# Mutating a minibinder against formamidopyrimidine-DNA glycosylase

A largely helical surface that mixes exposed hydrophobic side chains with glutamates and lysines poses a chemical problem: a binder must cover the nonpolar groups while leaving nearby charges paired or solvated. Here that surface belongs to formamidopyrimidine-DNA glycosylase, a DNA repair enzyme from Alphaproteobacteria.

Target sequence: MPELPEVETVKNSLYPIIGKKILSINTSGKKFRITPPANFCNLLLNKRITDLTRRSKYILIHLEDENILVIHLGMSGKILLNTETHNNKHNHLEIDLTGDNRLIFNDARRFGLYTVIPGSEINTHNLFKNLGVEPLTPALNPGYLHKIFKNRAAPIKPLLMDASLIVGVGNIYAAESLFRAKISPLRAAKSLNEGEIATLCEMIKIILFEAIESGGSTLRDYVRSSGDIGYFQHKFKVYGRVGQECYICEEVILNNKMAGRSTFYCPKCQS

Starting 77-residue minibinder: MRRLLIRHNVFQFMPGSGDEEALERMVDVISDAVAKKDSEEEKSELVIRFMRLIIKLANRGASARTILDEVRKLARQ

Modelled complex:
């Protein structure tokens, strides 16, 4: 499943569409978990794209009238810019833009979505209203982490993955962040001291940014075949490495199931 | 394209609270240093070094001007 870095990478690859005008829209008519408004195509037609942003795992394409085209990739979704797909049966949204640009949303499993939402309604919409803080902004800070951890006896890792608290941190980046912070995923959240919280906050931001940067200069290739976490998987220190030696201390990486999810950690480096 | 991403990242971590001139200077300093590198791998590694520094100092409550001074020092290495 795409986490924040993979969605941000796709959003960054779409930068060339800013300033372009929508000339035509075609949909497959296939059902998704959200049904766009009946006038979806009319709301988009002839509108100029003014900006691209991301919230959680949603890509937000801002239009000149302040409507926002919202796309979620789900598990198998791709956004293709000026390229063809090997299996066009799964093309569900096709947009022609000025300058001979063509945007395609392809989703074989249809676990994603697309819709249009007025910009003034975005923060109260059901898709967005209960989302936690963006970790790559000052909204994630040591004070915030202290607040959400101080009364929680639950282990730290599931709290990092709770999208109502922090968006975009999944099983991979929670495990890798905790390794870099030298914090056991089994620690009760309230047991973290001020120094550990500050370090964890810092490591979450650093690892998410490094993951995004690992797709940087080759980003256009990922737009054409996205769904892969790119080159960052070669930098994993613990994730998926159960039974292998820790690169720091040579102790064996362990796997512990937490809330039905595999949790990888080094028992010597992380306490 | 790279300068635009550097600007996005600097402004994303450092809210628009008061010292936009310092933020723009950070973007200039980082972009100039990165442009001197020969490969995209080297450029990416240097961007990561700058952003690690910014993230660390911002988490500690440093001002934008303090961070700019440190960014300038890193660029001279």
């Amino acid at each position: 499943m795409p986490e924040l870095p993979e969605v941000e990478t796709v959003k960054n690859s779409l930068y060339p569409i800013i300033g372009k005008k929508i000339l035509s829209i075609n949909t497959s008519g296939k059902k998704f978990r959200i049904t766009p408004p009946a006038n979806f195509c009319n709301l988009l037609l002839n509108k100029r794209i003014t900006d691209l942003t991301r919230r959680s795992k949603y890509i937000l394409i801002h239009l000149e009238d302040e409507n926002i085209l919202v796309i979620h990739l789900g598990m198998s979704g791709k956004i293709l810019l000026n390229t063809e797909t090997h299996n066009n049966k799964h093309n569900h949204l096709e947009i022609d833009l000025t300058g001979d640009n063509r945007l395609i949303f392809n989703d074989a499993r249809r676990f994603g979505l697309y819709t249009v939402i007025p910009g003034s309604e975005i923060n109260t919409h059901n898709l967005f209203k209960n989302l936690g803080v963006e970790p790559l902004t000052p909204a994630l800070n040591p004070g915030y982490l202290h607040k959400i951890f101080k009364n929680r006896a639950a282990p730290i890792k599931p709290l990092l993955m709770d999208a109502s608290l922090i968006v975009g941190v999944g099983n991979i980046y929670a495990a890798e962040s905790l390794f870099r912070a030298k914090i056991s995923p089994l620690r009760a959240a309230k047991s973290l001291n001020e120094g550990e919280i500050a370090t964890l906050c810092e490591m979450i931001k650093i690892i998410l940014f490094e993951a995004i940067e690992s797709g940087g200069s080759t980003l256009r290739d990922y737009v054409r075949s996205s769904g892969d976490i790119g080159y960052f998987q070669h930098k994993f220190k613990v994730y998926g490495r159960v039974g292998q030696e820790c690169y720091i201390c040579e102790e064996v990486i362990l796997n512990n199931k937490m809330a039905g999810r595999s949790t990888f950690y080094c028992p010597k480096c992380q306490s | 394209m790279r300068r635009l991403l550097i600007r996005h990242n600097v402004f994303q971590f450092m809210p628009g609270s008061g010292d936009e001139e310092a933020l723009e200077r950070m973007v200039d300093v980082i972009s100039d240093a990165v442009a001197k590198k020969d490969s995209e791998e080297e450029k990416s590694e240097l961007v990561i070094r700058f952003m690690r520094l910014i993230i660390k100092l911002a988490n500690r409550g440093a001002s934008a001007r303090t961070i700019l001074d440190e960014v300038r020092k890193l660029a001279r290495q």

The binder engages the target mainly through helices 1 and 3, both of which reach target F209. Each variant is built on the incumbent, the best design so far, and compared with it. All structures and binding effects are computed predictions, not measurements.

## I48M and I55L

Judged against the incumbent, I48M with I55L confers diminished predicted binding. On helix 3, M48 keeps the isoleucine's contacts with target F209, E210 and E213, while L55 touches target F209 as well as K205 and I206. However, binder V47 parts from target F209 and E213, and binder F13 from target K205. Replacing the β-branched isoleucines may therefore disturb neighbouring packing.

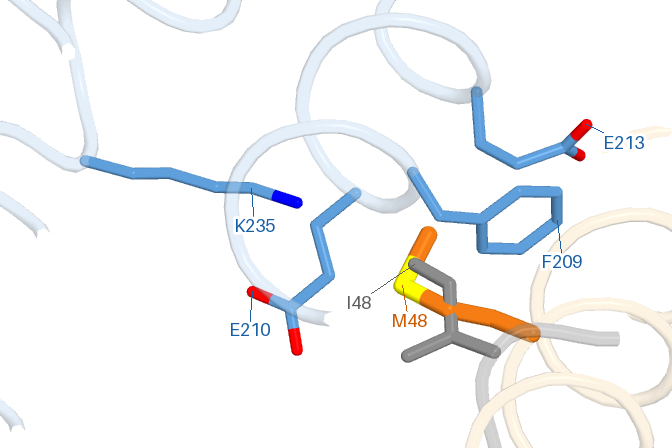
I48M beside target F209, E210 and E213, with the old side chain gray, the new one orange and target residues blue. Each close-up shows one of several predicted models, with close polar atoms joined by dashes; only those that persist from model to model count as bonds in the text.

## R2E and N59H

For the R2E and N59H variant, the predicted result is a large loss of binding. Charge reversal in helix 1 removes the salt bridge to target E213, which also loses its hydrogen bond with binder S44. On helix 3, H59 retains target C201 and adds E202 and K205. Leaving E213 without these polar partners is a plausible cause, although neither mutation is tested alone.

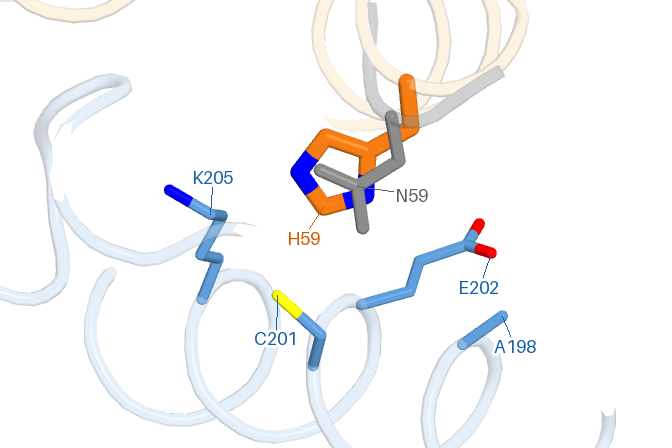
N59H with target C201, E202 and K205.

## M1Y and N9M

Under M1Y and N9M, interaction with the target is expected to be strongly disfavoured. The terminal Y1 still meets target Y15, and M9 in helix 1 still meets target F209. Binder L5 loses target N12, and binder K56 loses target E202, but these changes hardly explain so large an effect.

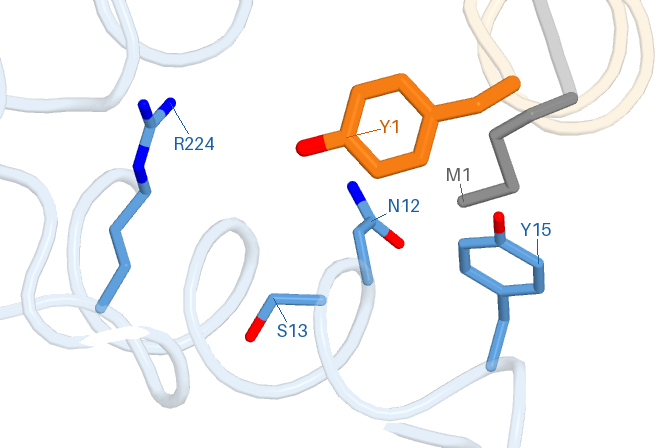
M1Y with target N12, Y15 and R224.

## Q12L and M51L

Introduced into the incumbent, Q12L and M51L produce a large loss in modelled binding. Beforehand, Q12 in helix 1 lies against target L136, and M51 in helix 3 against target F209. The variant cannot be placed reliably on the target, so its contacts offer no explanation.

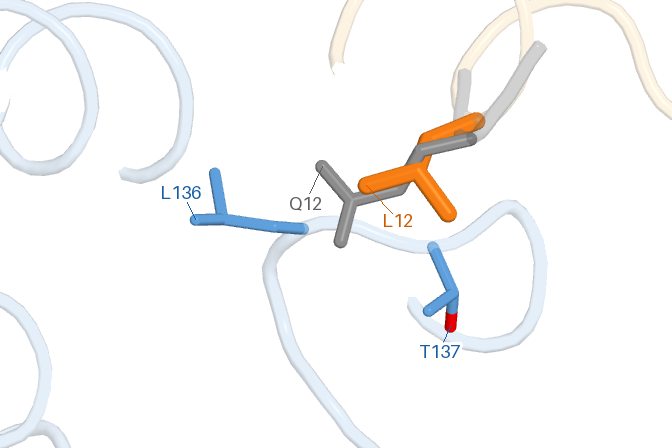
Q12L with target L136 and T137.

## F13V and I55P

Were the binder to take on F13V and I55P, the predicted result would be a severe loss of binding. F13 in helix 1 originally touches target L136 and K205, and I55 touches target K205 and I206. The new binding geometry is uncertain, but valine has less reach than phenylalanine, and proline, lacking a backbone NH, may distort helix 3.

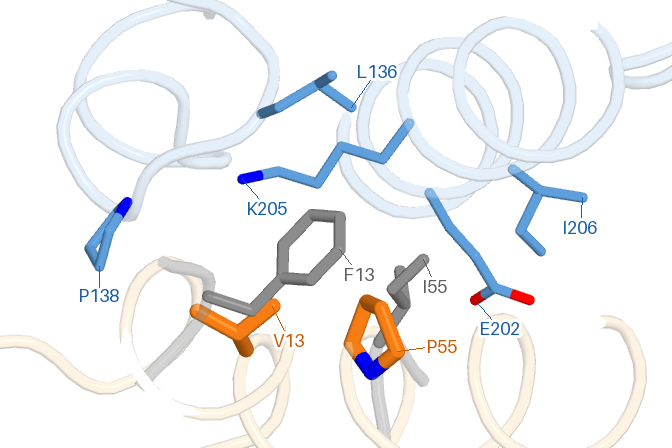
F13V and I55P laid onto the earlier design's pose, with target L136, K205 and I206.

## F13H and M51A

Adding F13H and M51A is expected to make binding much weaker. H13 keeps target L136 but loses K205, and binder M1 leaves target Y15. A51 still touches target F209, though its side chain is only a methyl group. Both mutations reduce nonpolar surface, which probably leaves the target's hydrophobic residues less well covered.

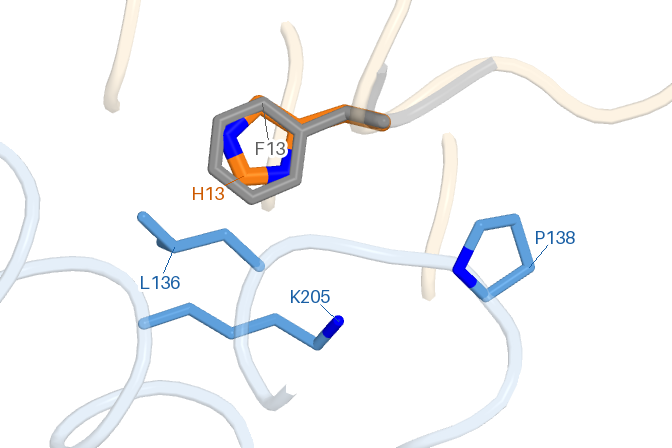
F13H with target L136, P138 and K205.

## V47T and N59T

Judged against the incumbent, still the starting design, V47T with N59T confers improved predicted binding. On helix 3, T47 preserves valine's shape and its contacts with target F209 and E213, while adding a hydroxyl that may suit this partly charged patch. T59 extends beyond target C201 to P142 and E202. Binder R60 gains a salt bridge with target E202, although binder F13 loses target K205. Either threonine could be responsible, and both are carried forward.

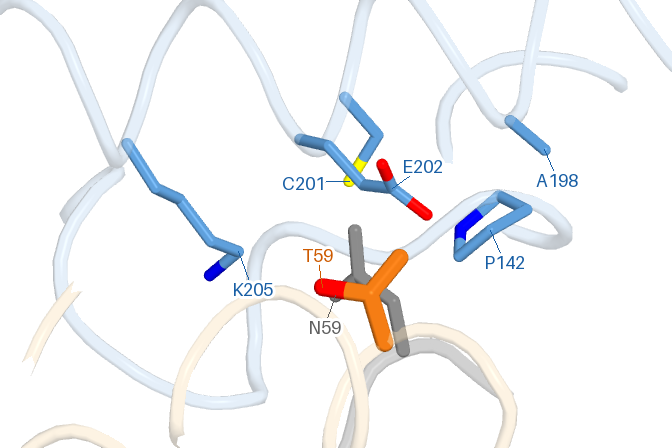
N59T with target P142, C201 and E202.

## R2K and M51V

For the R2K and M51V variant, computed binding falls far below that of the new incumbent. K2 retains the positive charge, yet loses the salt bridge to target E213 and finds no lasting partner. V51 still touches target F209, and binder F13 regains target K205. The loss may reflect lysine's shorter reach, valine's smaller surface, or both.

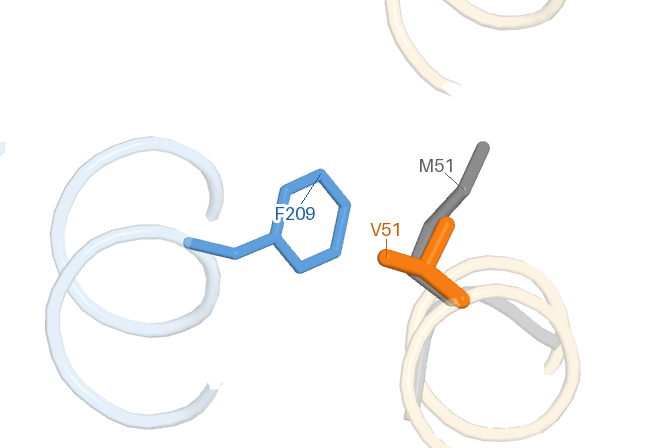
M51V with target F209.

## N9D and I55V

Under N9D and I55V, interaction is predicted to be disfavoured. D9 stays against target F209, V55 stays against target K205 and I206, and binder P15 gains contact with target P138. The contacts show no obvious defect, but a carboxylate beside an aromatic ring may be costly to desolvate, and valine fills less space than isoleucine.

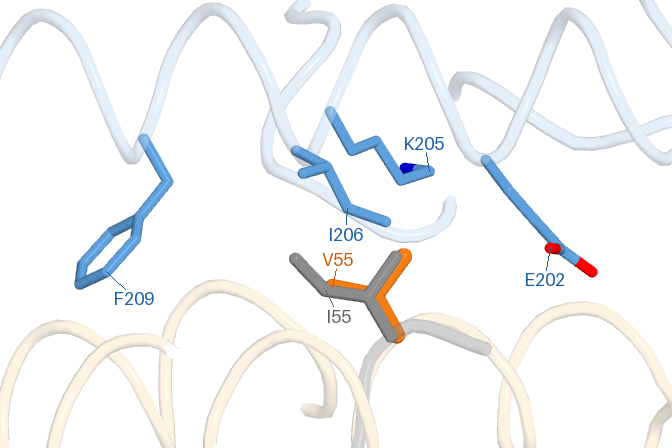
I55V with target K205, I206 and F209.

## F13M and K56R

Introduced into the incumbent, F13M and K56R produce essentially no net change in predicted binding. M13 keeps target L136 but gives up the contact that F13 makes with target F209 in the incumbent, while binder L5 gains target F209 and E213. On helix 3, R56 rests against target E202 as lysine does. These shifts may offset one another, and the incumbent stands.

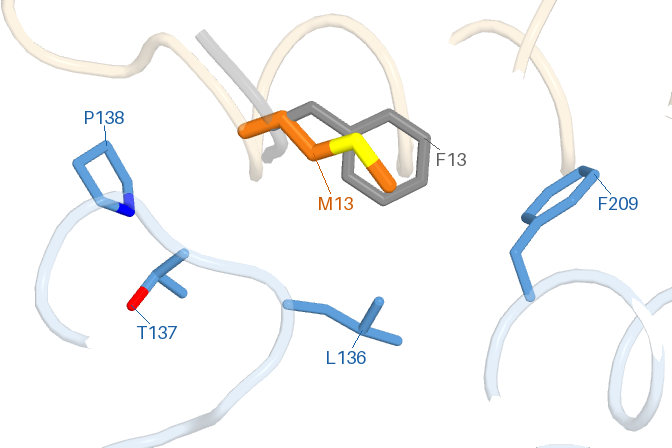
F13M with target L136, P138 and F209.

## L4Q and S44P

Were the binder to take on L4Q and S44P, the modelled result would be a loss of binding. Q4 in helix 1 stays against target Y15 and adds a hydrogen bond to it, and binder P15 gains target P138. P44 in helix 3, however, lacks serine's hydrogen bond to target E213 and only grazes that residue, a cost that may outweigh those gains.

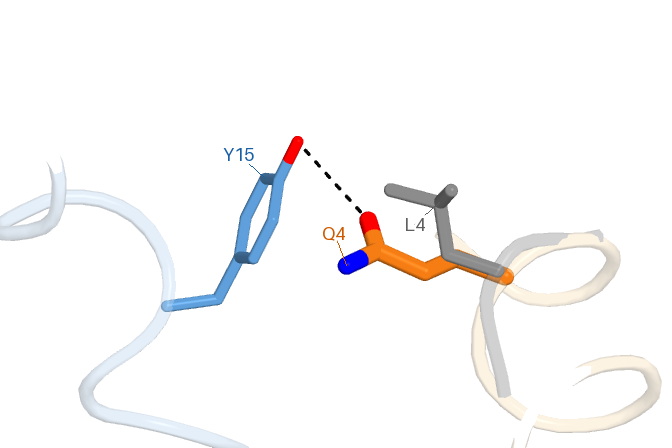
L4Q with target Y15.

## M51F and K56R

Adding M51F and K56R is expected to make binding tighter. F51 meets target F209 as methionine does, but offers a broad, rigid aromatic surface. R56 touches target I206 as well as E202. The earlier parity of K56R alongside F13M hints that F51 matters more, although no variant isolates it. Both mutations are carried forward.

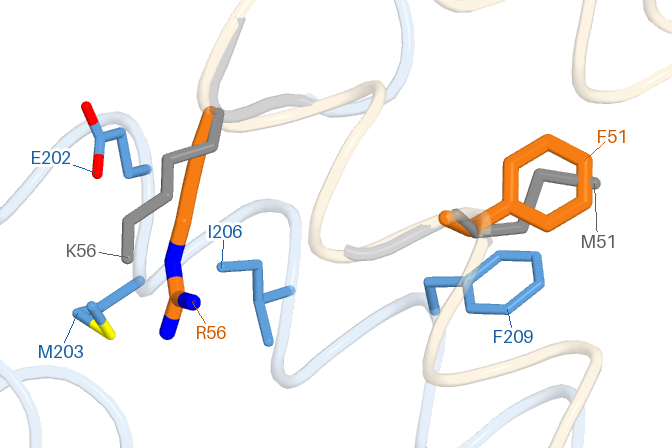
M51F and K56R with target E202, I206 and F209.

## N9Y and P15W

Judged against this incumbent, N9Y with P15W confers improved predicted binding. Y9 retains target F209, lies against target E8, and hydrogen bonds to target E8 and N12, so its ring and hydroxyl appear suited to this mixed surface. In the loop, W15 settles against target P138, which proline only brushes. Binder F13 regains target K205, while binder R56 loses target I206. Both mutations are carried forward, with their separate shares unresolved.

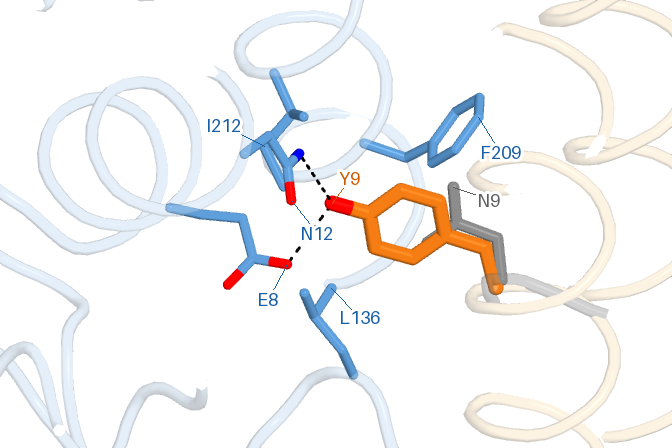
N9Y with target E8, N12 and F209.

## I48E and R52P

For the I48E and R52P variant, the predicted result is a loss relative to the incumbent. E48 keeps target E213 and forms a salt bridge with target K235, but abandons target F209 and E210. P52 touches target I206 as arginine does. Elsewhere, binder H8 gains a hydrogen bond to target E8, and binder Y9 and R56 reach target I212 and I206, respectively. Reduced hydrophobic cover, or proline strain in helix 3, may outweigh these additions.

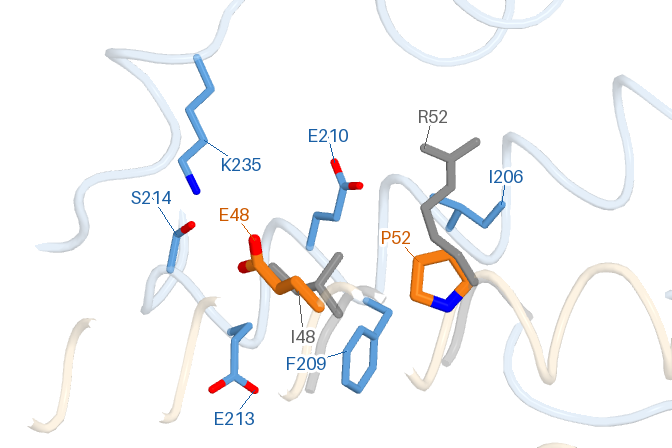
I48E and R52P with target I206, F209, E213 and K235.

## The resulting design and the target's preferences

The best design carries N9Y, P15W, V47T, M51F, K56R and N59T, and is predicted to bind far better than the start.

Final sequence: MRRLLIRHYVFQFMWGSGDEEALERMVDVISDAVAKKDSEEEKSELTIRFFRLIIRLATRGASARTILDEVRKLARQ

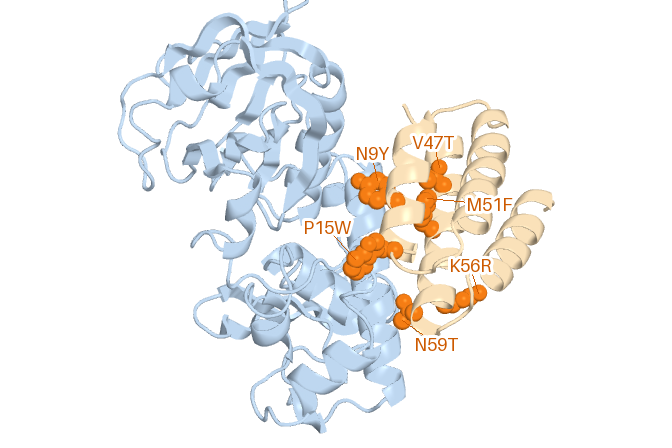
The final complex, with the target pale blue, the binder pale orange and side chains that differ from the start as orange spheres.

Because mutations come in pairs, preferences at single positions remain inferences. The predictions favour substantial nonpolar cover of target L136, I206 and F209: phenylalanine at binder position 51, isoleucines at 48 and 55, and phenylalanine or perhaps methionine at 13. Binder W15 extends that cover to target P138.

Around this core, they favour side chains with polar groups: binder Y9 towards target E8 and N12, binder R2, S44 and T47 beside target E213, and binder R56, T59 and R60 beside target E202. They disfavour variants that shrink the core side chains, put proline in helix 3, place acids at binder positions 2, 9 or 48, or deprive target E213 of its polar partners.